Edits to a minibinder against bacterial cytidine deaminase

Target, bacterial cytidine deaminase: MSKEKLTENAIKALENSYSPYSKFKVGAAILMNDGTIIRGANIENASYGLTNCAERSALFSAYSQGYKKDDIIAMAIASTSTPPASPCGACRQVISELMNEDADIIVLNDKNDKYETKVKELLPFAFSKENL

Starting binder: GRSELIRRRLTEEQRQELLDMLEEELALFRRYSGKNLRNFVGSISFDVRKFFRFYGLYDIAEYYEKKFIEVLKSGDPEDLINVVEEVMELVRQ

Predicted starting complex, target first:
């Protein structure tokens, strides 16, 4: 599966954003080892703390459909932000728990600005089962 | 000024929420010893601008968008820290 298809799906997911308050749209797409792509979009709430990010939307959907950590190969995160929106601290923690540390993360915006990283680069000393 | 506008538009609780978020993100950035600057500018800039826009403070969000872009141009991790501390100080007033 090409990274181009994955990033195209993350861009398409922007259309499903519910962001009436900030007007920032974020879309995410995760690639499963069976070739399935699962999308998520940011869903804002009038109570700021109830806002859910695109990354978590996609990951929670995948797990709810019966996928597991080892099934997830890569994630793309698209936004209408300059610079491209990287995962926030809460999403870094969730991604680190729910995806393998060597999985690829592609971060891009709708203006041809992108970079690649890995899950392990998001949290250098993440809380884990080992640290509890 | 900006400080007075923030006090008018945000409750103490909302200001503390932003402060707590930025303290966590800055602590995480410091654990990377200044590495991974583009990644952290992307998350911190977005969080700051999203928060201000969420509460209708669009001019403040635009001001900091420019400041964070300058951090990327400089490539200096200390500039990210300085901008974040500036936001935190503004919100504390």
């Amino acid at each position: 599966m090409s990274k181009e298809k994955l990033t195209e799906n993350a861009i398409k997911a922007l259309e499903n954003s519910y962001s009436p308050y900030s007007k920032f749209k974020v879309g995410a797409a995760i690639l499963m080892n069976d070739g399935t792509i699962i999308r998520g979009a940011n869903i804002e709430n009038a109570s700021y703390g109830l806002t859910n990010c695109a990354e978590r939307s996609a990951l929670f959907s995948a797990y709810s459909q019966g996928y597991k950590k080892d099934d997830i190969i890569a994630m793309a995160i698209a936004s209408t932000s300059t610079p491209p929106a990287s995962p926030c601290g809460a999403c870094r923690q969730v991604i680190s728990e729910l995806m393998n540390e060597d999985a690829d993360i592609i971060v891009l915006n709708d203006k041809n600005d992108k970079y690649e990283t890995k899950v392990k680069e998001l949290l250098p000393f993440a809380f884990s089962k080992e640290n509890l | 000024g900006r400080s007075e506008l923030i006090r008018r538009r945000l409750t103490e609780e909302q200001r503390q929420e932003l402060l707590d978020m930025l303290e966590e993100e800055l602590a995480l950035f410091r654990r990377y010893s200044g590495k991974n600057l583009r990644n952290f500018v992307g998350s911190i800039s977005f969080d700051v601008r999203k928060f201000f826009r969420f509460y209708g403070l669009y001019d403040i969000a635009e001001y900091y968008e420019k400041k964070f872009i300058e951090v990327l141009k400089s490539g200096d991790p200390e500039d990210l820290i300085n901008v974040v501390e500036e936001v935190m100080e503004l919100v504390r007033q």

All structures and binding outcomes described here were estimated by computation, and none was measured.

1. The first step applied Y32I+N39H to the starting binder, which served as the template. Y32, in helix 2, lay against target E121, L123 and P124, while N39, in helix 3, hydrogen-bonded to target S86 and R92. Predicted binding was essentially unchanged, and neither edit was kept. I32 touched target P124 and F125, and H39 touched S86 and L122, so new packing may have offset the lost hydrogen bonds.

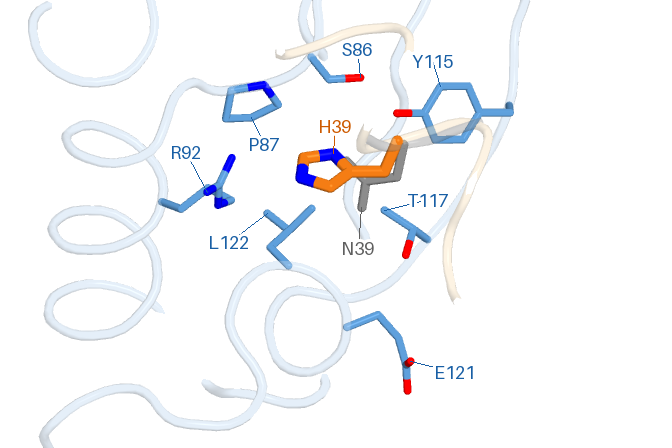
N39H near target S86, R92 and L122, with the old side chain gray, the new one orange and target residues blue. Throughout, dashed lines are the polar contacts of just the one model drawn; the text follows the consensus of the predictions, so the two can differ.

2. S43D+F46V altered helix 3, where S43 hydrogen-bonded to target R92 and F46 nestled among target F24, V26, S81 and A85. The pair was predicted to weaken binding severely and was discarded. No reliable bound arrangement emerged. Valine may have underfilled the pocket, or aspartate may have been costly to bury.

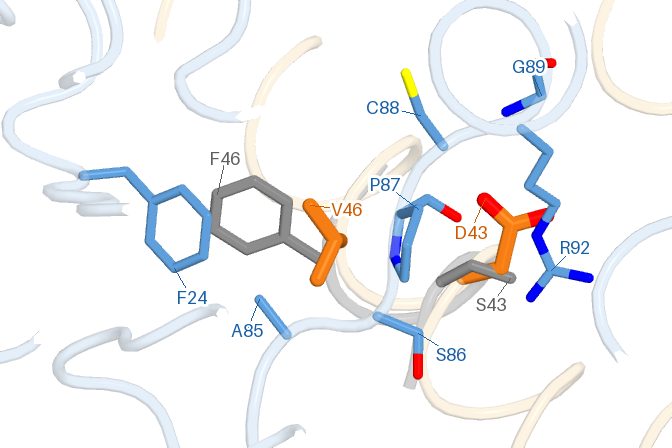
S43D+F46V with target F24, A85, S86 and R92.

3. F46R+F54L replaced that pocket's ring and another in helix 3, which contacted target Y21, A46 and Y48. Binding was predicted to weaken, so the template stood. R46 formed a salt bridge with target E55 but left S81, while L54 lost target A46. The new charge pair apparently could not repay the loss of two aromatic surfaces.

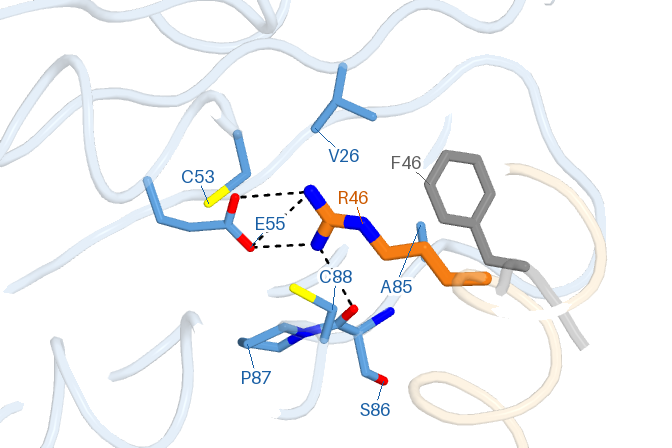
F46R with target V26, E55, A85 and S86.

4. L28Y+F46W enlarged both L28, which rested on target L123 and P124 from helix 2, and the pocket residue F46. Predicted binding weakened sharply, and both edits were dropped. W46 retained the same neighbors, but Y28 lost target P124, and the backbone hydrogen bond from binder G42 to target S86 disappeared. Extra bulk may have displaced the binder.

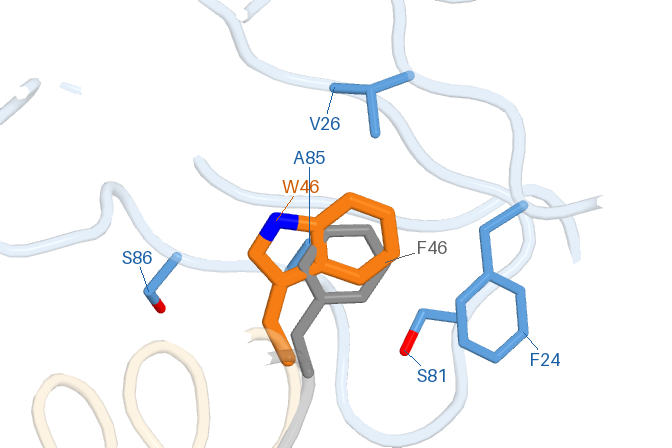
F46W with target F24, V26, S81 and A85.

5. N39L removed the amide of a residue that hydrogen-bonded to target S86 and R92. This edit was predicted to strengthen binding, and the design became the template. L39 kept the backbone bond to S86 and packed against target L122 and R92, while binder L28 also reached R92. Arginine has a hydrocarbon stem beneath its charged tip, and leucine probably suited that surface better than asparagine or histidine.

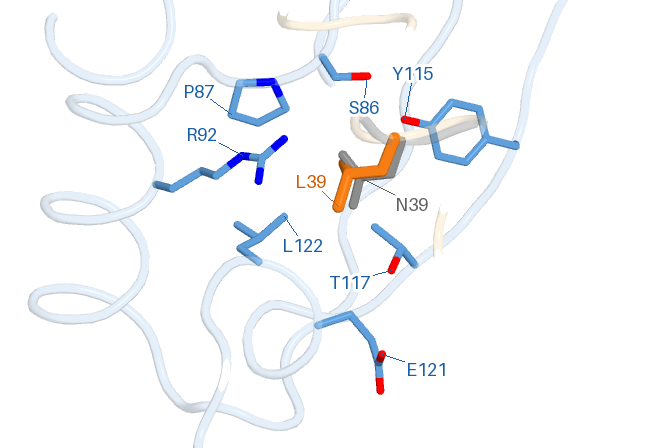
N39L with target S86, R92 and L122.

6. L28M+L72M exchanged two leucines, one touching target R92, L123 and P124, the other reaching target P83 from helix 4. Binding was predicted to stay about level, and the template was retained. M28 contacted only L123, and M72 remained on P83. Flexible methionine seemed an adequate nonpolar substitute, without offering an advantage.

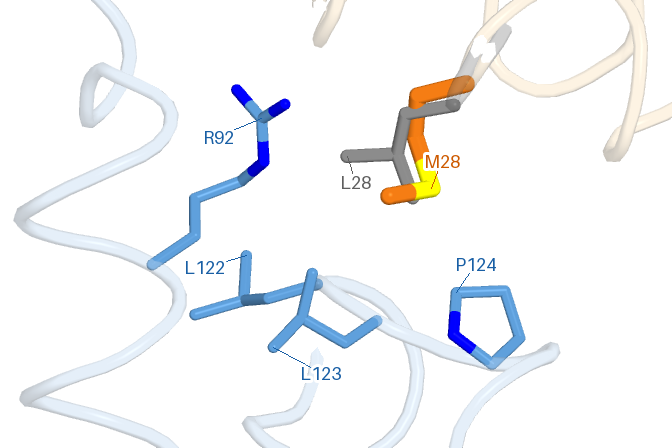
L28M with target R92, L123 and P124.

7. V41M+F54H changed V41, a helix 3 residue that grazed target P83, and F54, which then contacted target Y21, E44, A46 and Y48. The prediction showed little change in binding, and the edits were not adopted. M41 remained peripheral. H54 kept all those neighbors except E44 and hydrogen-bonded to the backbone of target N45 and A46, suggesting that a polar ring could serve here.

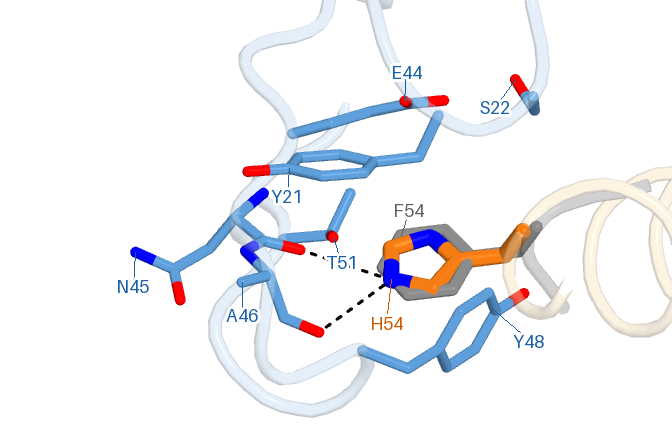
F54H with target Y21, N45, A46 and Y48.

8. R53E reversed the charge of a helix 3 residue that lay along target S22 and F24 and hydrogen-bonded to the S22 backbone. It was predicted to weaken binding greatly and was rejected. E53 touched only F24, and neighboring binder R49 lost its bond to target S81. Glutamate is shorter than arginine and cannot donate a hydrogen bond to a backbone carbonyl, which probably explained the cost.

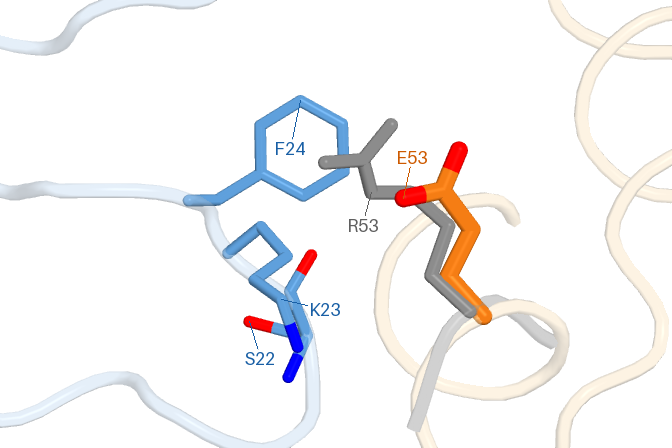
R53E with target S22, K23 and F24.

9. F54L+L72T replaced the ring beside target Y21, E44, A46 and Y48 and the leucine on target P83. Weaker binding was predicted, leaving the template in place. L54 held only the two tyrosines, and T72 scarcely reached P83. Reduced nonpolar coverage at either site could have been responsible, although the result echoed the F54L design of step 3.

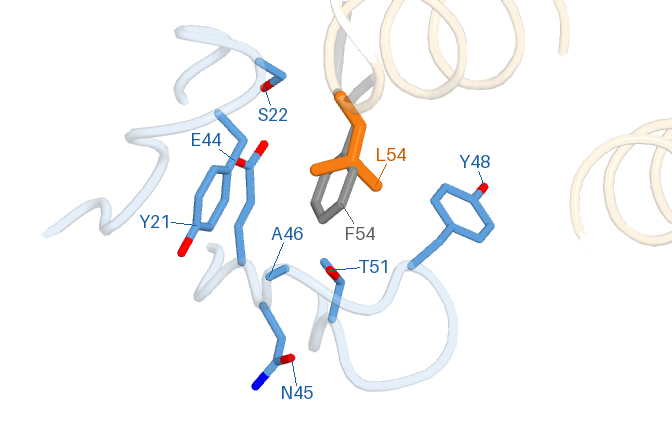
F54L with target Y21, E44, A46 and Y48.

10. F40W+F54A enlarged F40, which leaned on target R92 from helix 3, and trimmed the ring beside target Y21 and Y48. The combination was predicted to weaken binding and was set aside. W40 stayed on R92, whereas A54 retained only Y48. The vacated space was a likely cause, though an effect of tryptophan could not be excluded.

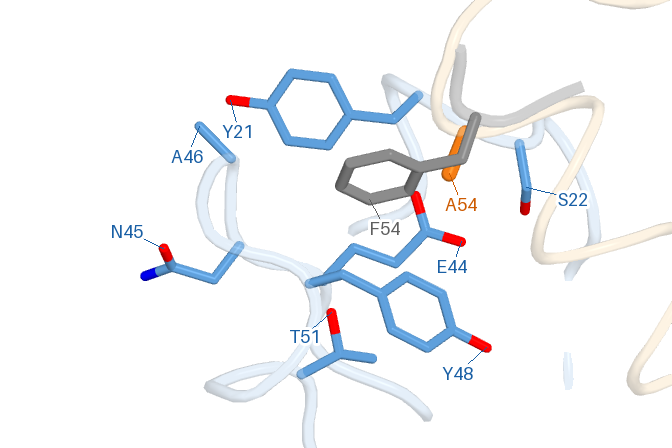
F54A with target Y21, A46 and Y48.

11. E25I+N36D involved two lightly engaged residues, E25 in helix 2 near target C88 and G89, and loop residue N36 near target E121. Predicted binding weakened, and neither edit survived. I25 packed against target R92, but D36 made no lasting contact. The edits removed a negative charge near R92 and added one near E121, both plausibly unfavorable.

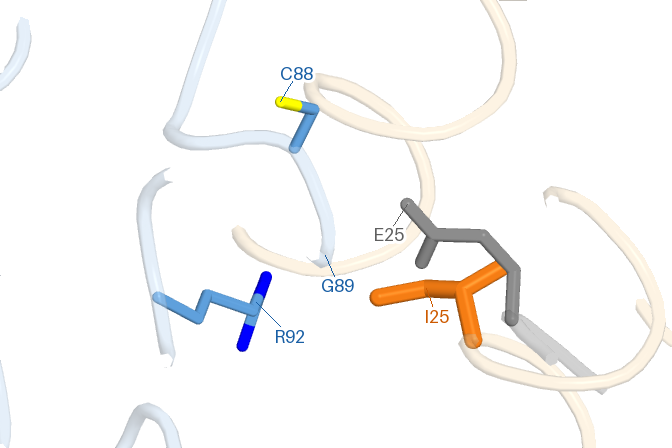
E25I with target C88, G89 and R92.

12. In R38M+G42A, both sites lay in helix 3. R38 formed a salt bridge with target D113 and rested on Y115, while G42 skirted target P83 through S86. Binding was predicted to weaken substantially, and the pair was abandoned. M38 lost both partners, A42 met P83, and binder L28 and L39 lost target R92. The lost arginine contacts could have mattered, as could a methyl group wedged against the target loop.

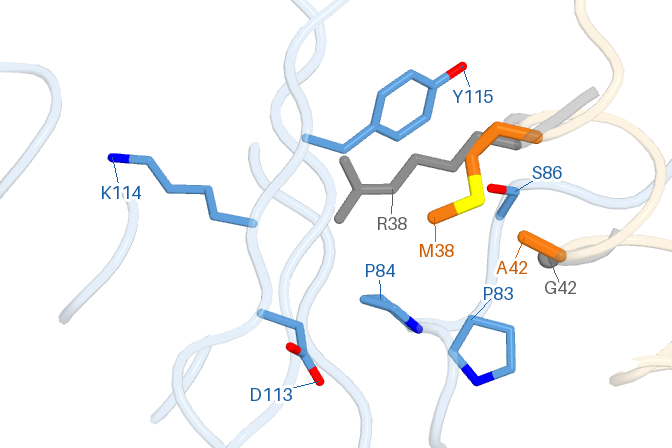
R38M+G42A with target P83, S86, D113 and Y115.

13. R38I+F51H again replaced the arginine beside target D113 and Y115, along with a helix 3 ring touching target Y48. Predicted binding hardly moved, so the template stayed. I38 kept Y115, and H51 kept Y48. The salt bridge thus appeared dispensable, which cast suspicion in step 12 on G42A or the loss of Y115 packing.

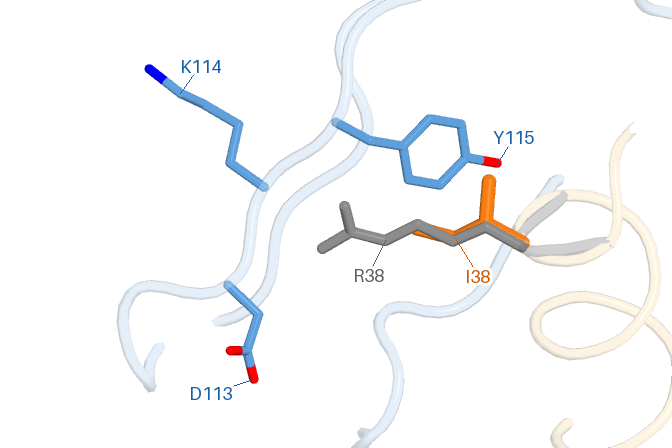
R38I with target D113, K114 and Y115.

14. F40Y+R49Q edited the ring on target R92 and a helix 3 arginine that touched target F24 and hydrogen-bonded to S81. The pair was predicted to strengthen binding and entered the template. Y40 stayed on R92, and Q49 kept F24 while bonding to the target T82 backbone. Binder S45 and I69 gained contact with target P83 and T82, respectively. Shorter glutamine may have let that loop settle closer, but neither edit was tested alone.

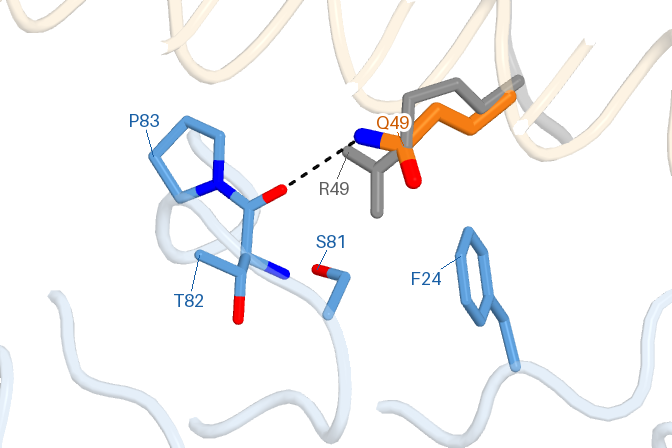
R49Q with target F24, S81, T82 and P83.

15. S43A removed the hydroxyl from a residue that touched target S86 and hydrogen-bonded to R92. No appreciable change in binding was predicted, and serine was retained. A43 still packed against S86. The hydrogen bond probably contributed little beyond the cost of stripping water from its partners.

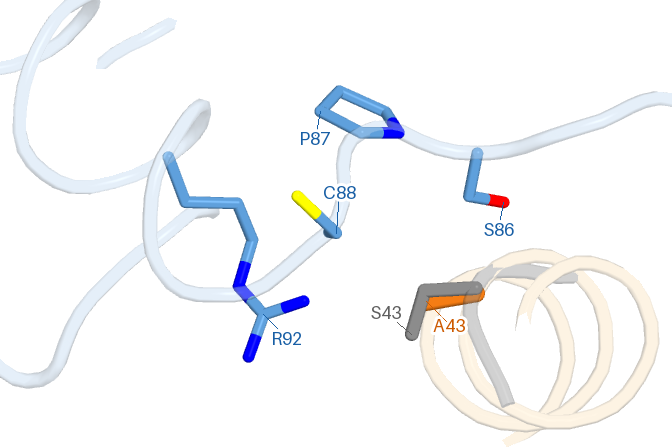
S43A with target S86, P87 and R92.

16. Y32A+S43A repeated that edit beside target S86 and R92 and also shortened Y32, whose only remaining partner was target P124. Stronger binding was predicted, and both edits joined the template. A43 stayed on S86, while A32 only brushed P124. Since S43A alone had been neutral, the gain pointed to Y32A, at least in this combination. The contacts did not explain it.

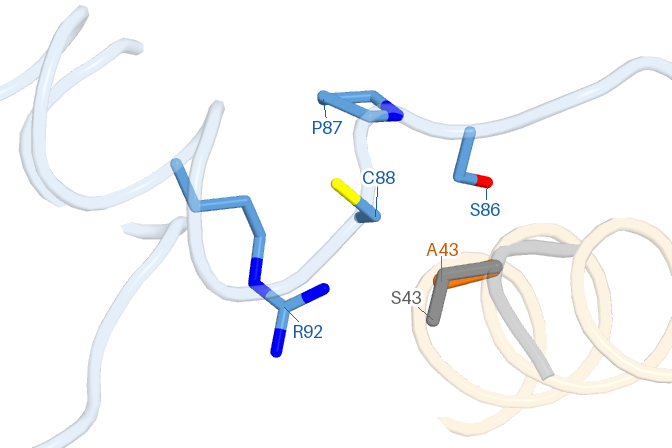
S43A with target S86, C88 and R92.

17. F46W+E65P changed the ring among target F24, V26, S81 and A85 and a helix 4 residue touching target T82. The edits were predicted to weaken binding and were not kept. W46 held its neighbors, but P65 and binder I69 drew away from T82, and binder Q49 and Y58 lost their bonds to the target backbone. Proline may have distorted helix 4, or tryptophan may have crowded the pocket.

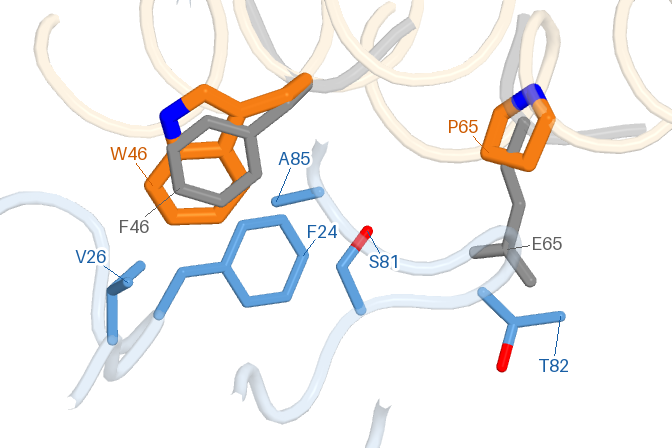
F46W+E65P with target F24, V26, T82 and A85.

The best design came from step 16 and carried Y32A+N39L+F40Y+S43A+R49Q. It was predicted to bind far more strongly than the starting binder, with a confidently modelled interface.

Final binder: GRSELIRRRLTEEQRQELLDMLEEELALFRRASGKNLRLYVGAISFDVQKFFRFYGLYDIAEYYEKKFIEVLKSGDPEDLINVVEEVMELVRQ

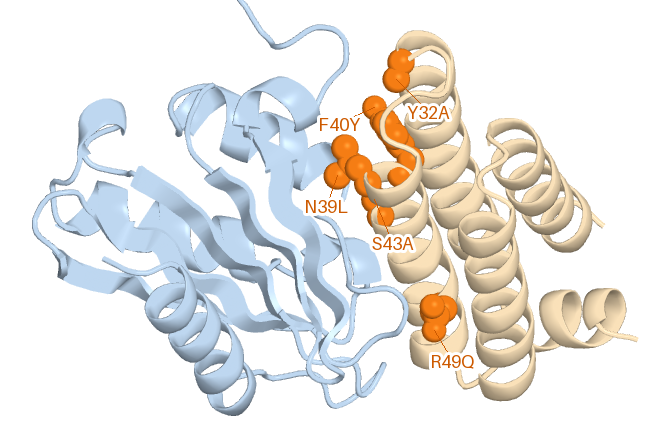
The whole final complex, with the target pale blue, the binder pale orange and side chains that differ from the start as orange spheres.

Against this target, the predictions favored an interface carried mainly by helix 3. They favored leucine at binder position 39 against target R92 and L122, and arginine at 53 against target S22 and F24. Phenylalanine at 46 suited the pocket of target F24, V26 and A85, and a ring at 54, phenylalanine or histidine, suited target Y21 and Y48, although the evidence for both came from paired edits. Tyrosine at 40 and glutamine at 49 were favored together, and alanine at 32 alongside a small residue at 43. Position 38 accepted arginine or isoleucine against target Y115, while 28 and 72 accepted leucine or methionine.

The clearest thing to avoid was glutamate at 53. With less certainty, the predictions disfavored replacing F46 or G42, aliphatic residues at 54, tyrosine at 28, aspartate at 43, proline at 65, and the combination of isoleucine at 25 with aspartate at 36.